Binder substitutions against a Pseudomonas DUF4440 domain-containing protein

Target sequence: MKLKTGLACAALMLLTACGTFKPKSDDQIVTDRGEQRLQALKQGDYEKAYSFMSPTYRATSSLDRFKATVGRGAAMMQDYKVGEAKCEVDTCTLQVSANYHFLDKGARVPTKPMTVPRTNLERWIKVDGDWWFVKID

Starting minibinder: NLELKYSAINAIRFAQDIIDELEDFGDDDDDDKIIKKIKKGMKSLKKVSDKYNKSEDDDEEIEEELKEAAKNLIDAILDLF

Folding the sequences together gives this model.
């Protein structure tokens, strides 16, 4: 943990760069990781999306199951907007707004998508120094 | 109107595919709860879709009912992630 990592760099060069080296706040870390997870879901990069799930989730749900369930649900997502993160010690909530529609790229008859807006509060937890997404049931 | 009818049919088929995959991995009590919620949404959407098909044209009330039923089904599916 204790990453006052100036220890690794040559003292002179790091001194000149110290003013630009700032650790991210927990809010910013969760916001960035939340954005990366949603981007991965939207792009269909389910291996990357799965990597944001908690260690407990990954120990109990395989990537194949994740693709078959979460991936299918995420395929309905047209767009998203990441909002405010609110963090307390080892727990954050992240506001996410998104539009969803039923996906039917293989339909034999033209369909009109029904767009559904939804705002969710994602839960993120800190485990061993890293932030992980947790499904809320 | 025809497009909206087929959108509802496709939504029900999409939801059934999800249920089938969950049942293949099956046996988590949380999955059973989600499956039940999705099935309830599918049934409701099917009822409204049947009503919409019988109403023929220009019934904005039933059309809004159909959109709401579809929204409820999407909400049920979103509990997966």
């Amino acid at each position: 943990m204790k990453l006052k990592t100036g220890l690794a760099c040559a003292a002179l060069m790091l001194l000149t760069a110290c003013g630009t080296f700032k650790p991210k706040s927990d809010d910013q870390i969760v916001t960035d990781r939340g954005e990366q997870r949603l981007q991965a879901l939207k792009q269909g990069d389910y291996e990357k999306a799965y990597s944001f799930m908690s260690p407990t989730y990954r120990a109990t749900s395989s990537l194949d199951r994740f693709k078959a369930t979460v991936g299918r649900g995420a395929a309905m997502m047209q767009d998203y907007k990441v909002g405010e993160a609110k963090c307390e010690v080892d727990t954050c909530t992240l506001q996410v707004s998104a539009n969803y529609h039923f996906l039917d790229k293989g339909a034999r008859v033209p369909t009109k998508p029904m767009t559904v807006p939804r705002t969710n509060l994602e839960r993120w937890i800190k485990v061993d120094g890293d932030w992980w997404f947790v499904k809320i049931d | 109107n025809l497009e909206l009818k087929y959108s509802a049919i496709n939504a029900i088929r999409f939801a059934q595919d999800i249920i089938d995959e969950l049942e293949d991995f099956g046996d988590d009590d949380d999955d059973d709860k989600i499956i039940k919620k999705i099935k309830k949404g599918m049934k409701s959407l099917k009822k409204v879709s049947d009503k919409y098909n019988k109403s023929e044209d220009d019934d904005e009330e039933i059309e809004e009912e159909l959109k709401e039923a579809a929204k409820n089904l999407i909400d049920a599916i979103l509990d997966l992630f």

Every structure and effect reported here comes from computation, not measurement.

Round 1. Problem: The reference, meaning the best design so far, is initially the starting minibinder. Its L78, in helix 3, rests against target Y100 and R118. If it acquires L78→I, which way does predicted binding move? Solution: Probably nowhere, and the reference stands. Isoleucine keeps both neighbours, so the site seems to accept either hydrophobic shape.

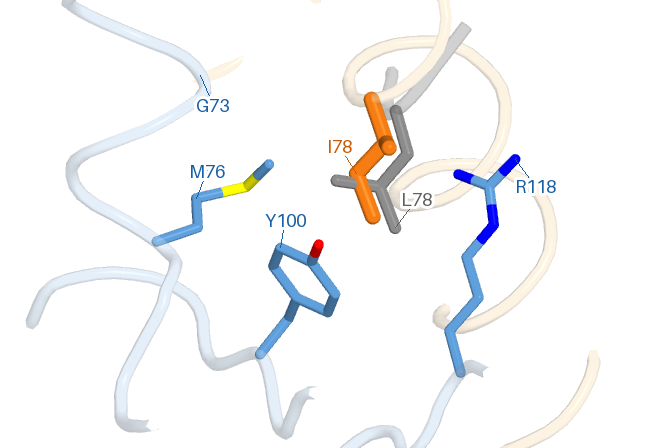
L78→I near target Y100 and R118, with the old side chain gray, the new one orange and target residues blue. These views use one predicted model apiece and draw its polar contacts as dashes; some don't hold up in repeat predictions, and the text doesn't count them.

Round 2. Problem: Binder F14, in helix 1, lies against target R72 and M76. With F14→Y + L78→V, is modelled binding tightened or loosened? Solution: Tightened, and this becomes the reference. Y14 keeps those contacts, hydrogen-bonds to the R72 backbone and reaches target L103 and K105, while V78 retains Y100 and R118. The added hydroxyl is a plausible cause, but neither substitution is tested alone.

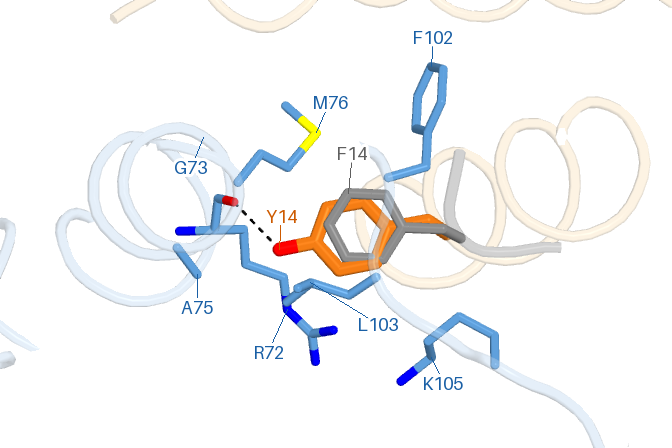
F14→Y among target R72, M76, L103 and K105.

Round 3. Problem: Binder I74, in helix 3, meets target Y100, F102 and V116. Would dropping I74→F from the panel mean missing a better predicted binder? Solution: No; predicted binding declines, so it is dropped. The ring keeps those partners and adds target M76, yet contacts slip elsewhere, including binder E3 with target T111. It may be too bulky for this space.

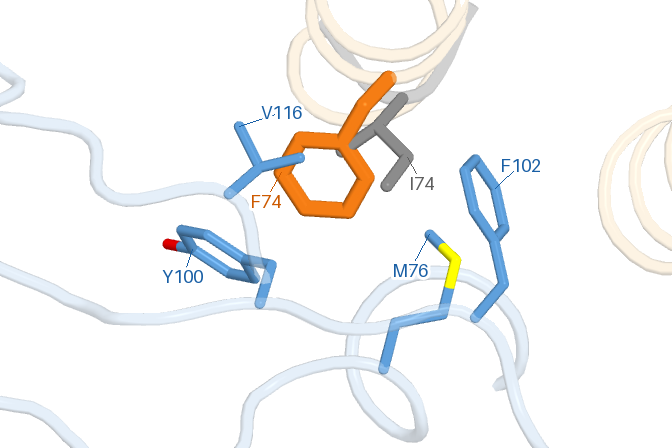
I74→F beside target M76, Y100, F102 and V116.

Round 4. Problem: Binder A11, in helix 1, sits against target F102. Describe the change in predicted affinity from A11→P. Solution: It falls, and alanine stays. Proline still meets F102, but the binder shifts position and its Y14 loses the hydrogen bond to target R72. Lacking a backbone NH, proline probably distorts the helix.

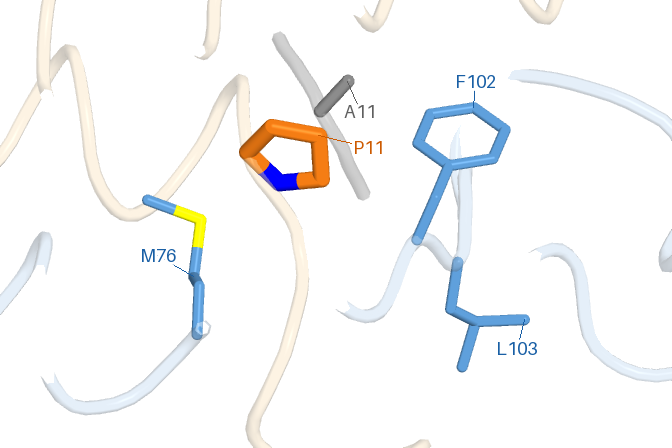
A11→P near target M76, F102 and L103.

Round 5. Problem: The binder's terminal F81 contacts target T69, V70 and G73, and its backbone hydrogen-bonds to K135. Supposing the reference takes on F81→A, where does predicted binding go? Solution: Upward, most likely, giving a new reference. Alanine keeps only V70 here, while binder L2 gains target V109 and binder N10 gains L103 and K105. The local contacts do not explain the gain; shedding the ring may let the binder settle better.

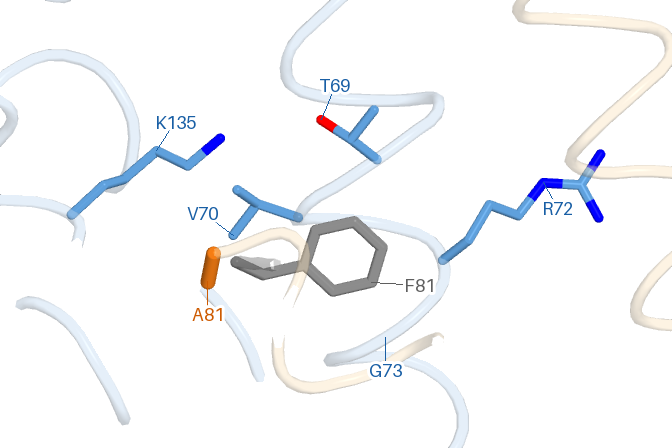
F81→A near target T69, V70, G73 and K135.

Round 6. Problem: Binder E21, in helix 1, touches target A68 and forms a salt bridge with R72, while binder A81 touches target V70. Does E21→K + A81→L tighten or loosen computed binding? Solution: Seemingly neither, so the reference is unchanged. K21 lies against A68 and R72, putting like charges together. L81 contacts target V70, G73, A74 and Y100, and its backbone hydrogen-bonds to R37. A loss and a gain may cancel, or both may matter little.

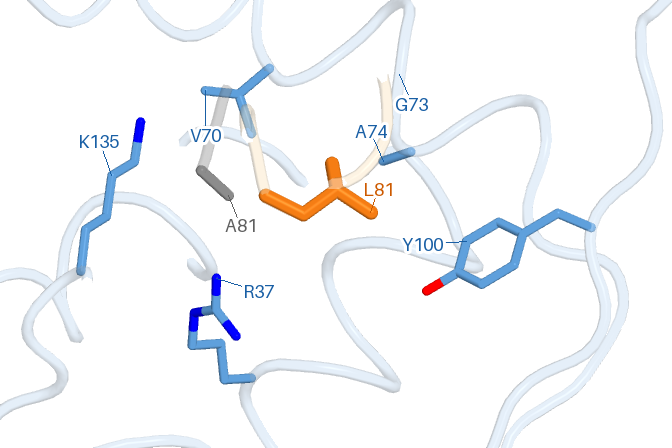
A81→L among target R37, V70, G73, A74 and Y100.

Round 7. Problem: D28, in a binder loop, only grazes target R65. If D28→N is left out, is a better predicted binder missed? Solution: No, it is expected to bind about the same and is set aside. Asparagine makes no lasting target contact, suggesting that this outlying charge contributes little.

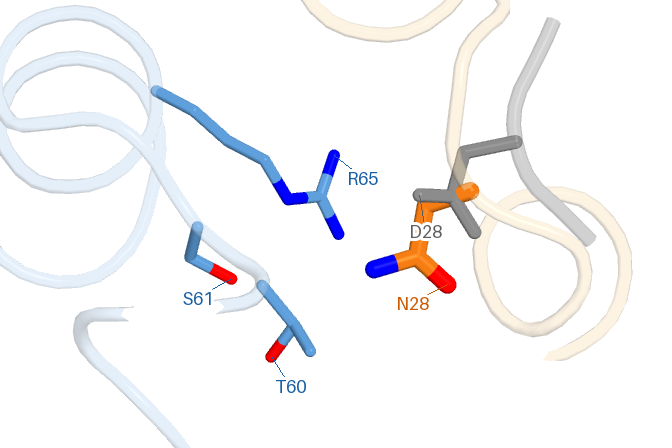
D28→N near target T60, S61 and R65.

Round 8. Problem: Binder S7, in helix 1, hydrogen-bonds to the backbone of target K112. What happens to predicted affinity with S7→L? Solution: It rises sharply, and this becomes the reference. Leucine gives up that bond and nestles against target F102 and M114. Binder N10 trades L103 and K105 for F102, binder R13 forms a salt bridge with target D104, and binder K71 meets M114. Covering this hydrophobic patch is probably worth more than serine's polar bond.

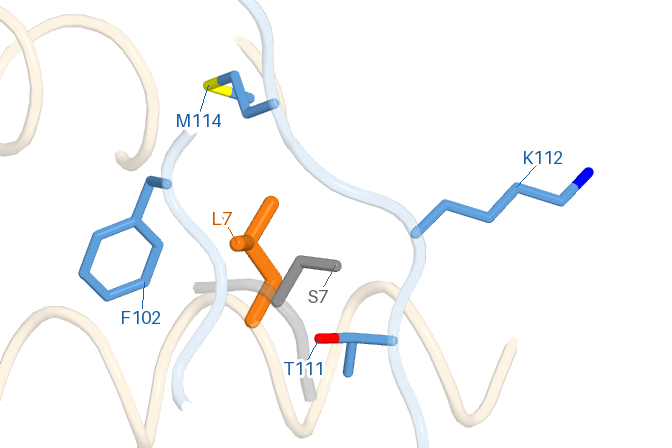
S7→L beside target F102, T111, K112 and M114.

Round 9. Problem: Binder Y6, in helix 1, leans on target V109. If the reference acquires Y6→N, in which direction does modelled binding move? Solution: It probably stays flat, and tyrosine remains. Asparagine hardly reaches V109, and binder N10 loses target F102. The ring's contact with this target loop appears dispensable.

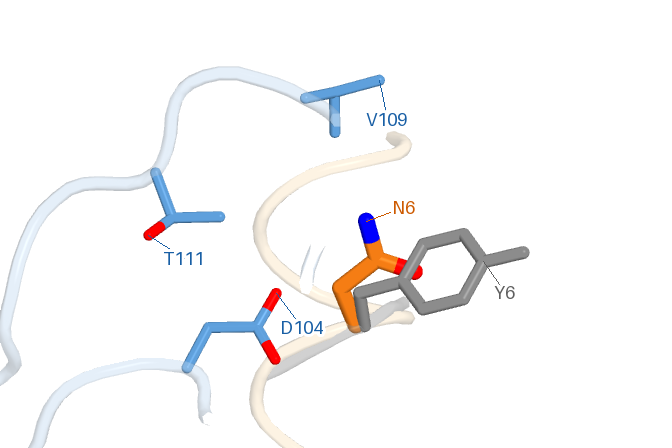
Y6→N near target D104, V109 and T111.

Round 10. Problem: Binder E3, early in helix 1, brushes target P110, T111 and K112. With E3→L, is predicted binding tighter or looser? Solution: Neither, by the look of it, and the reference holds. Leucine merely skims P110 and T111. A hydrophobic side chain presumably gains little where it has so little to cover.

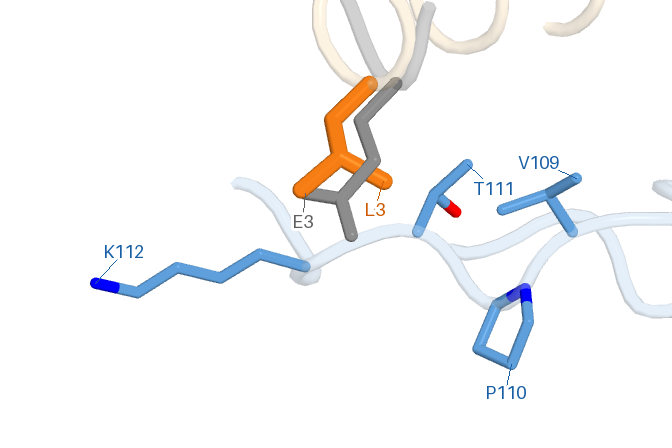
E3→L near target P110, T111 and K112.

Round 11. Problem: Binder L7 contacts target F102 and M114, and binder F25, in helix 1, lies across target D64, R65 and A68. Would discarding L7→N + F25→Y forfeit a better predicted binder? Solution: No; modelled binding weakens, so the pair goes. N7 leaves the hydrophobic patch and hydrogen-bonds to target T111, while Y25 loses R65. Round 8 makes the loss of leucine the likelier cause, though the effects are not separated.

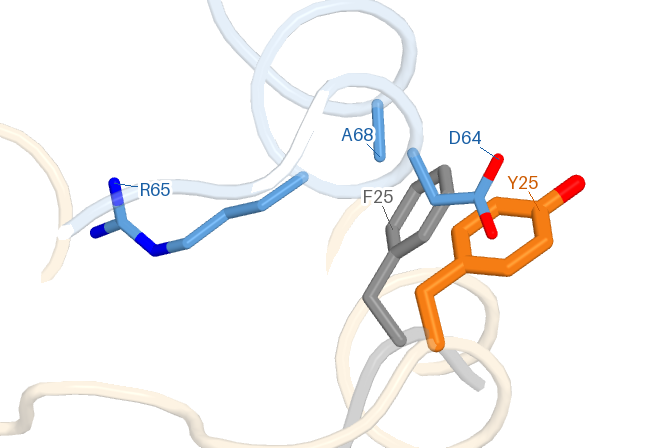
F25→Y near target D64, R65 and A68, with the old binder laid onto the new pose.

Round 12. Problem: Binder N10, in helix 1, touches target F102 and D104. How does predicted affinity respond to N10→G? Solution: It holds steady, and the reference keeps asparagine. Glycine has only faint contact with either residue, while binder Y6 picks up target R108. The asparagine side chain seems to add little.

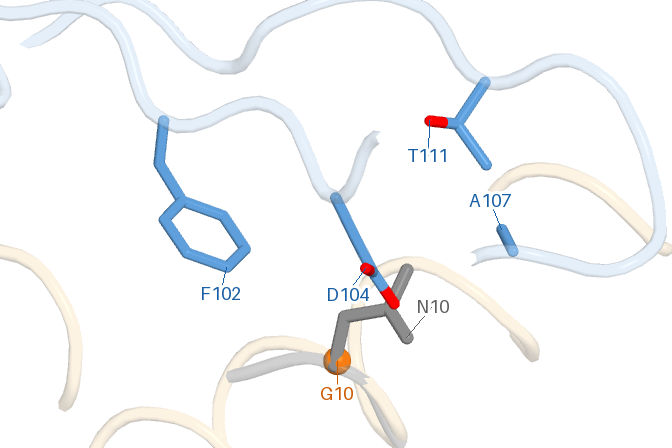
N10→G near target F102, D104, A107 and T111.

Round 13. Problem: Binder K33, in helix 2, has no persistent target contact. Given K33→R, which way does computed binding go? Solution: Probably nowhere, so lysine stays. Arginine makes no steady contact either, and keeping a positive charge away from the interface would be expected to change little.

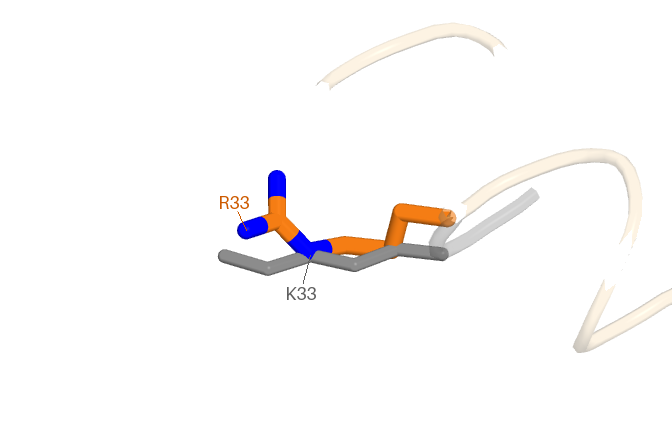
K33→R, with no target residue near enough to be drawn.

Round 14. Problem: Binder D30, also in helix 2, makes no stable contact with the target. Is modelled binding tightened or loosened by D30→E? Solution: Seemingly neither, and the reference stands. The longer acid approaches the like charge of target D137, but any repulsion appears too weak to matter.

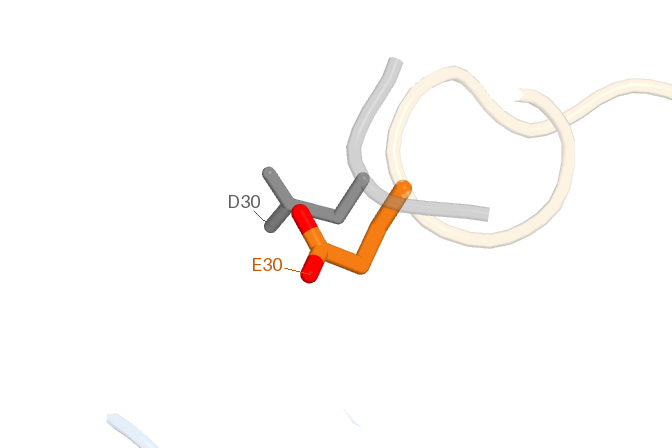
D30→E, with no target residue close enough to be shown.

Round 15. Problem: Binder A11 rests on target F102, while binder loop residue D27 has no regular target partner. Does omitting A11→I + D27→E mean passing over a better predicted binder? Solution: No, predicted binding drops, and neither is kept. I11 still meets F102, and E27 gains a salt bridge with target R65, but binder N10 loses target D104 and binder V78 loses V116. Isoleucine may crowd a spot suited to alanine, although the pairing leaves this uncertain.

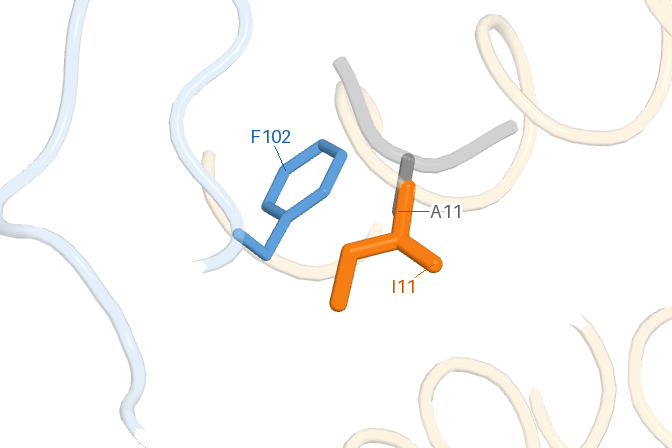
A11→I beside target F102.

Round 16. Problem: Binder D31, in helix 2, forms a salt bridge with target R65. Binder L80, in helix 3, touches target T69 and hydrogen-bonds through its backbone to K135. Describe the effect of D31→N + L80→I on predicted affinity. Solution: It falls, so the reference is retained. N31 offers R65 only a neutral hydrogen bond, while I80 keeps both contacts. Binder L22 also loses T69, and binder I74 loses target M114. The missing charge pair may be responsible, but isoleucine's branched shape cannot be excluded.

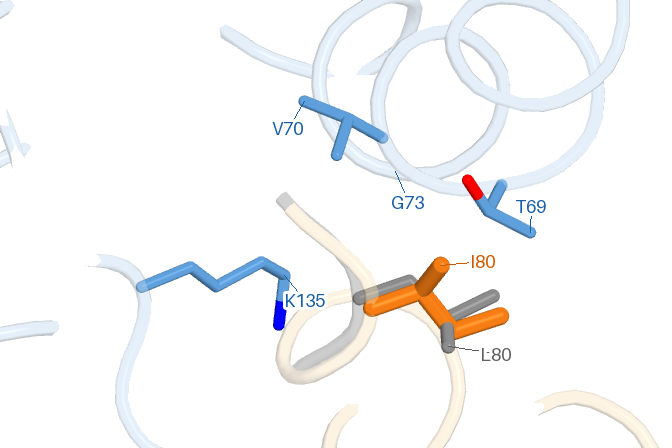
L80→I near target T69, V70, G73 and K135.

Round 17. Problem: In helix 1, binder D17 just reaches target R72, and binder E21 pairs with that arginine while touching target A68. If the reference acquires D17→N + E21→T, where does predicted binding head? Solution: It most likely stays level, and the pair is not adopted. N17 hydrogen-bonds to R72, while T21 loses the salt bridge and only skims A68. Together with round 6, this suggests that the salt bridge is replaceable.

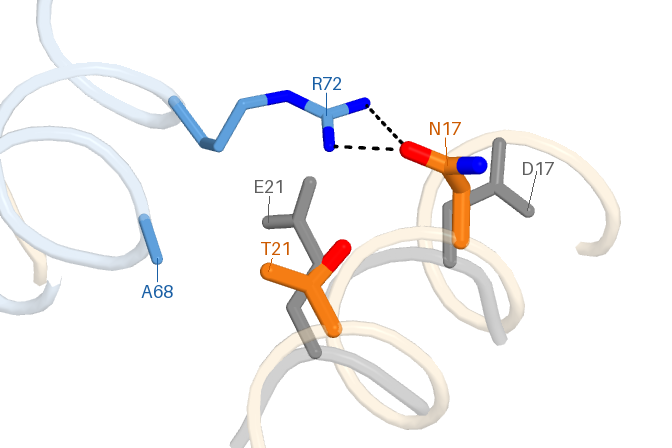
D17→N + E21→T near target A68 and R72.

The best design overall is the round 8 reference, which carries S7→L + F14→Y + L78→V + F81→A and is predicted to bind far better than the start.

Final sequence: NLELKYLAINAIRYAQDIIDELEDFGDDDDDDKIIKKIKKGMKSLKKVSDKYNKSEDDDEEIEEELKEAAKNLIDAIVDLA

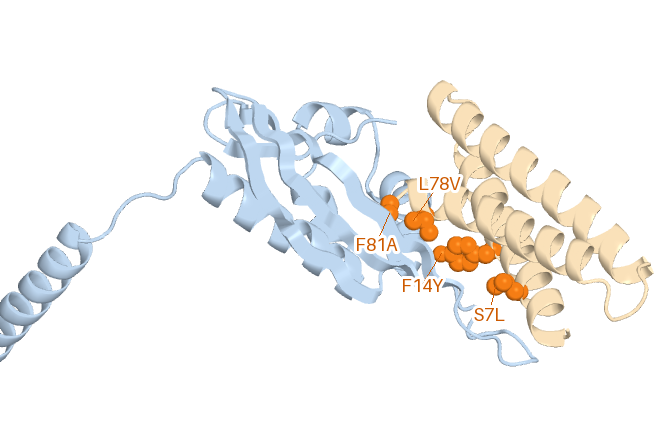
The final complex, with the target pale blue, the binder pale orange and side chains that differ from the start as orange spheres.

The predictions favor a binder that covers the target's hydrophobic strand residues using helices 1 and 3. The clearest preference is for leucine at binder position 7, against target F102 and M114. Nearby, they favor a small alanine at 11 and isoleucine rather than phenylalanine at 74, with a modest aliphatic side chain at 78 against target Y100, V116 and R118. Tyrosine at binder 14 appears to suit target R72 and M76, offering both a ring and a hydrogen bond. At the binder's end, alanine is preferred to phenylalanine at 81, though leucine may be tolerated.

Around this core, binder D31 pairs with target R65 and is tentatively worth keeping. Binder R13 pairs with target D104, and binder D75 and D79 with target R118, although these go untested. Binder positions 3, 6, 10, 17, 21, 28, 30 and 33 look tolerant of the substitutions tried. The predictions argue against proline at 11, aromatic bulk at 74 or 81 and a small polar residue at 7, and less firmly against a larger side chain at 11.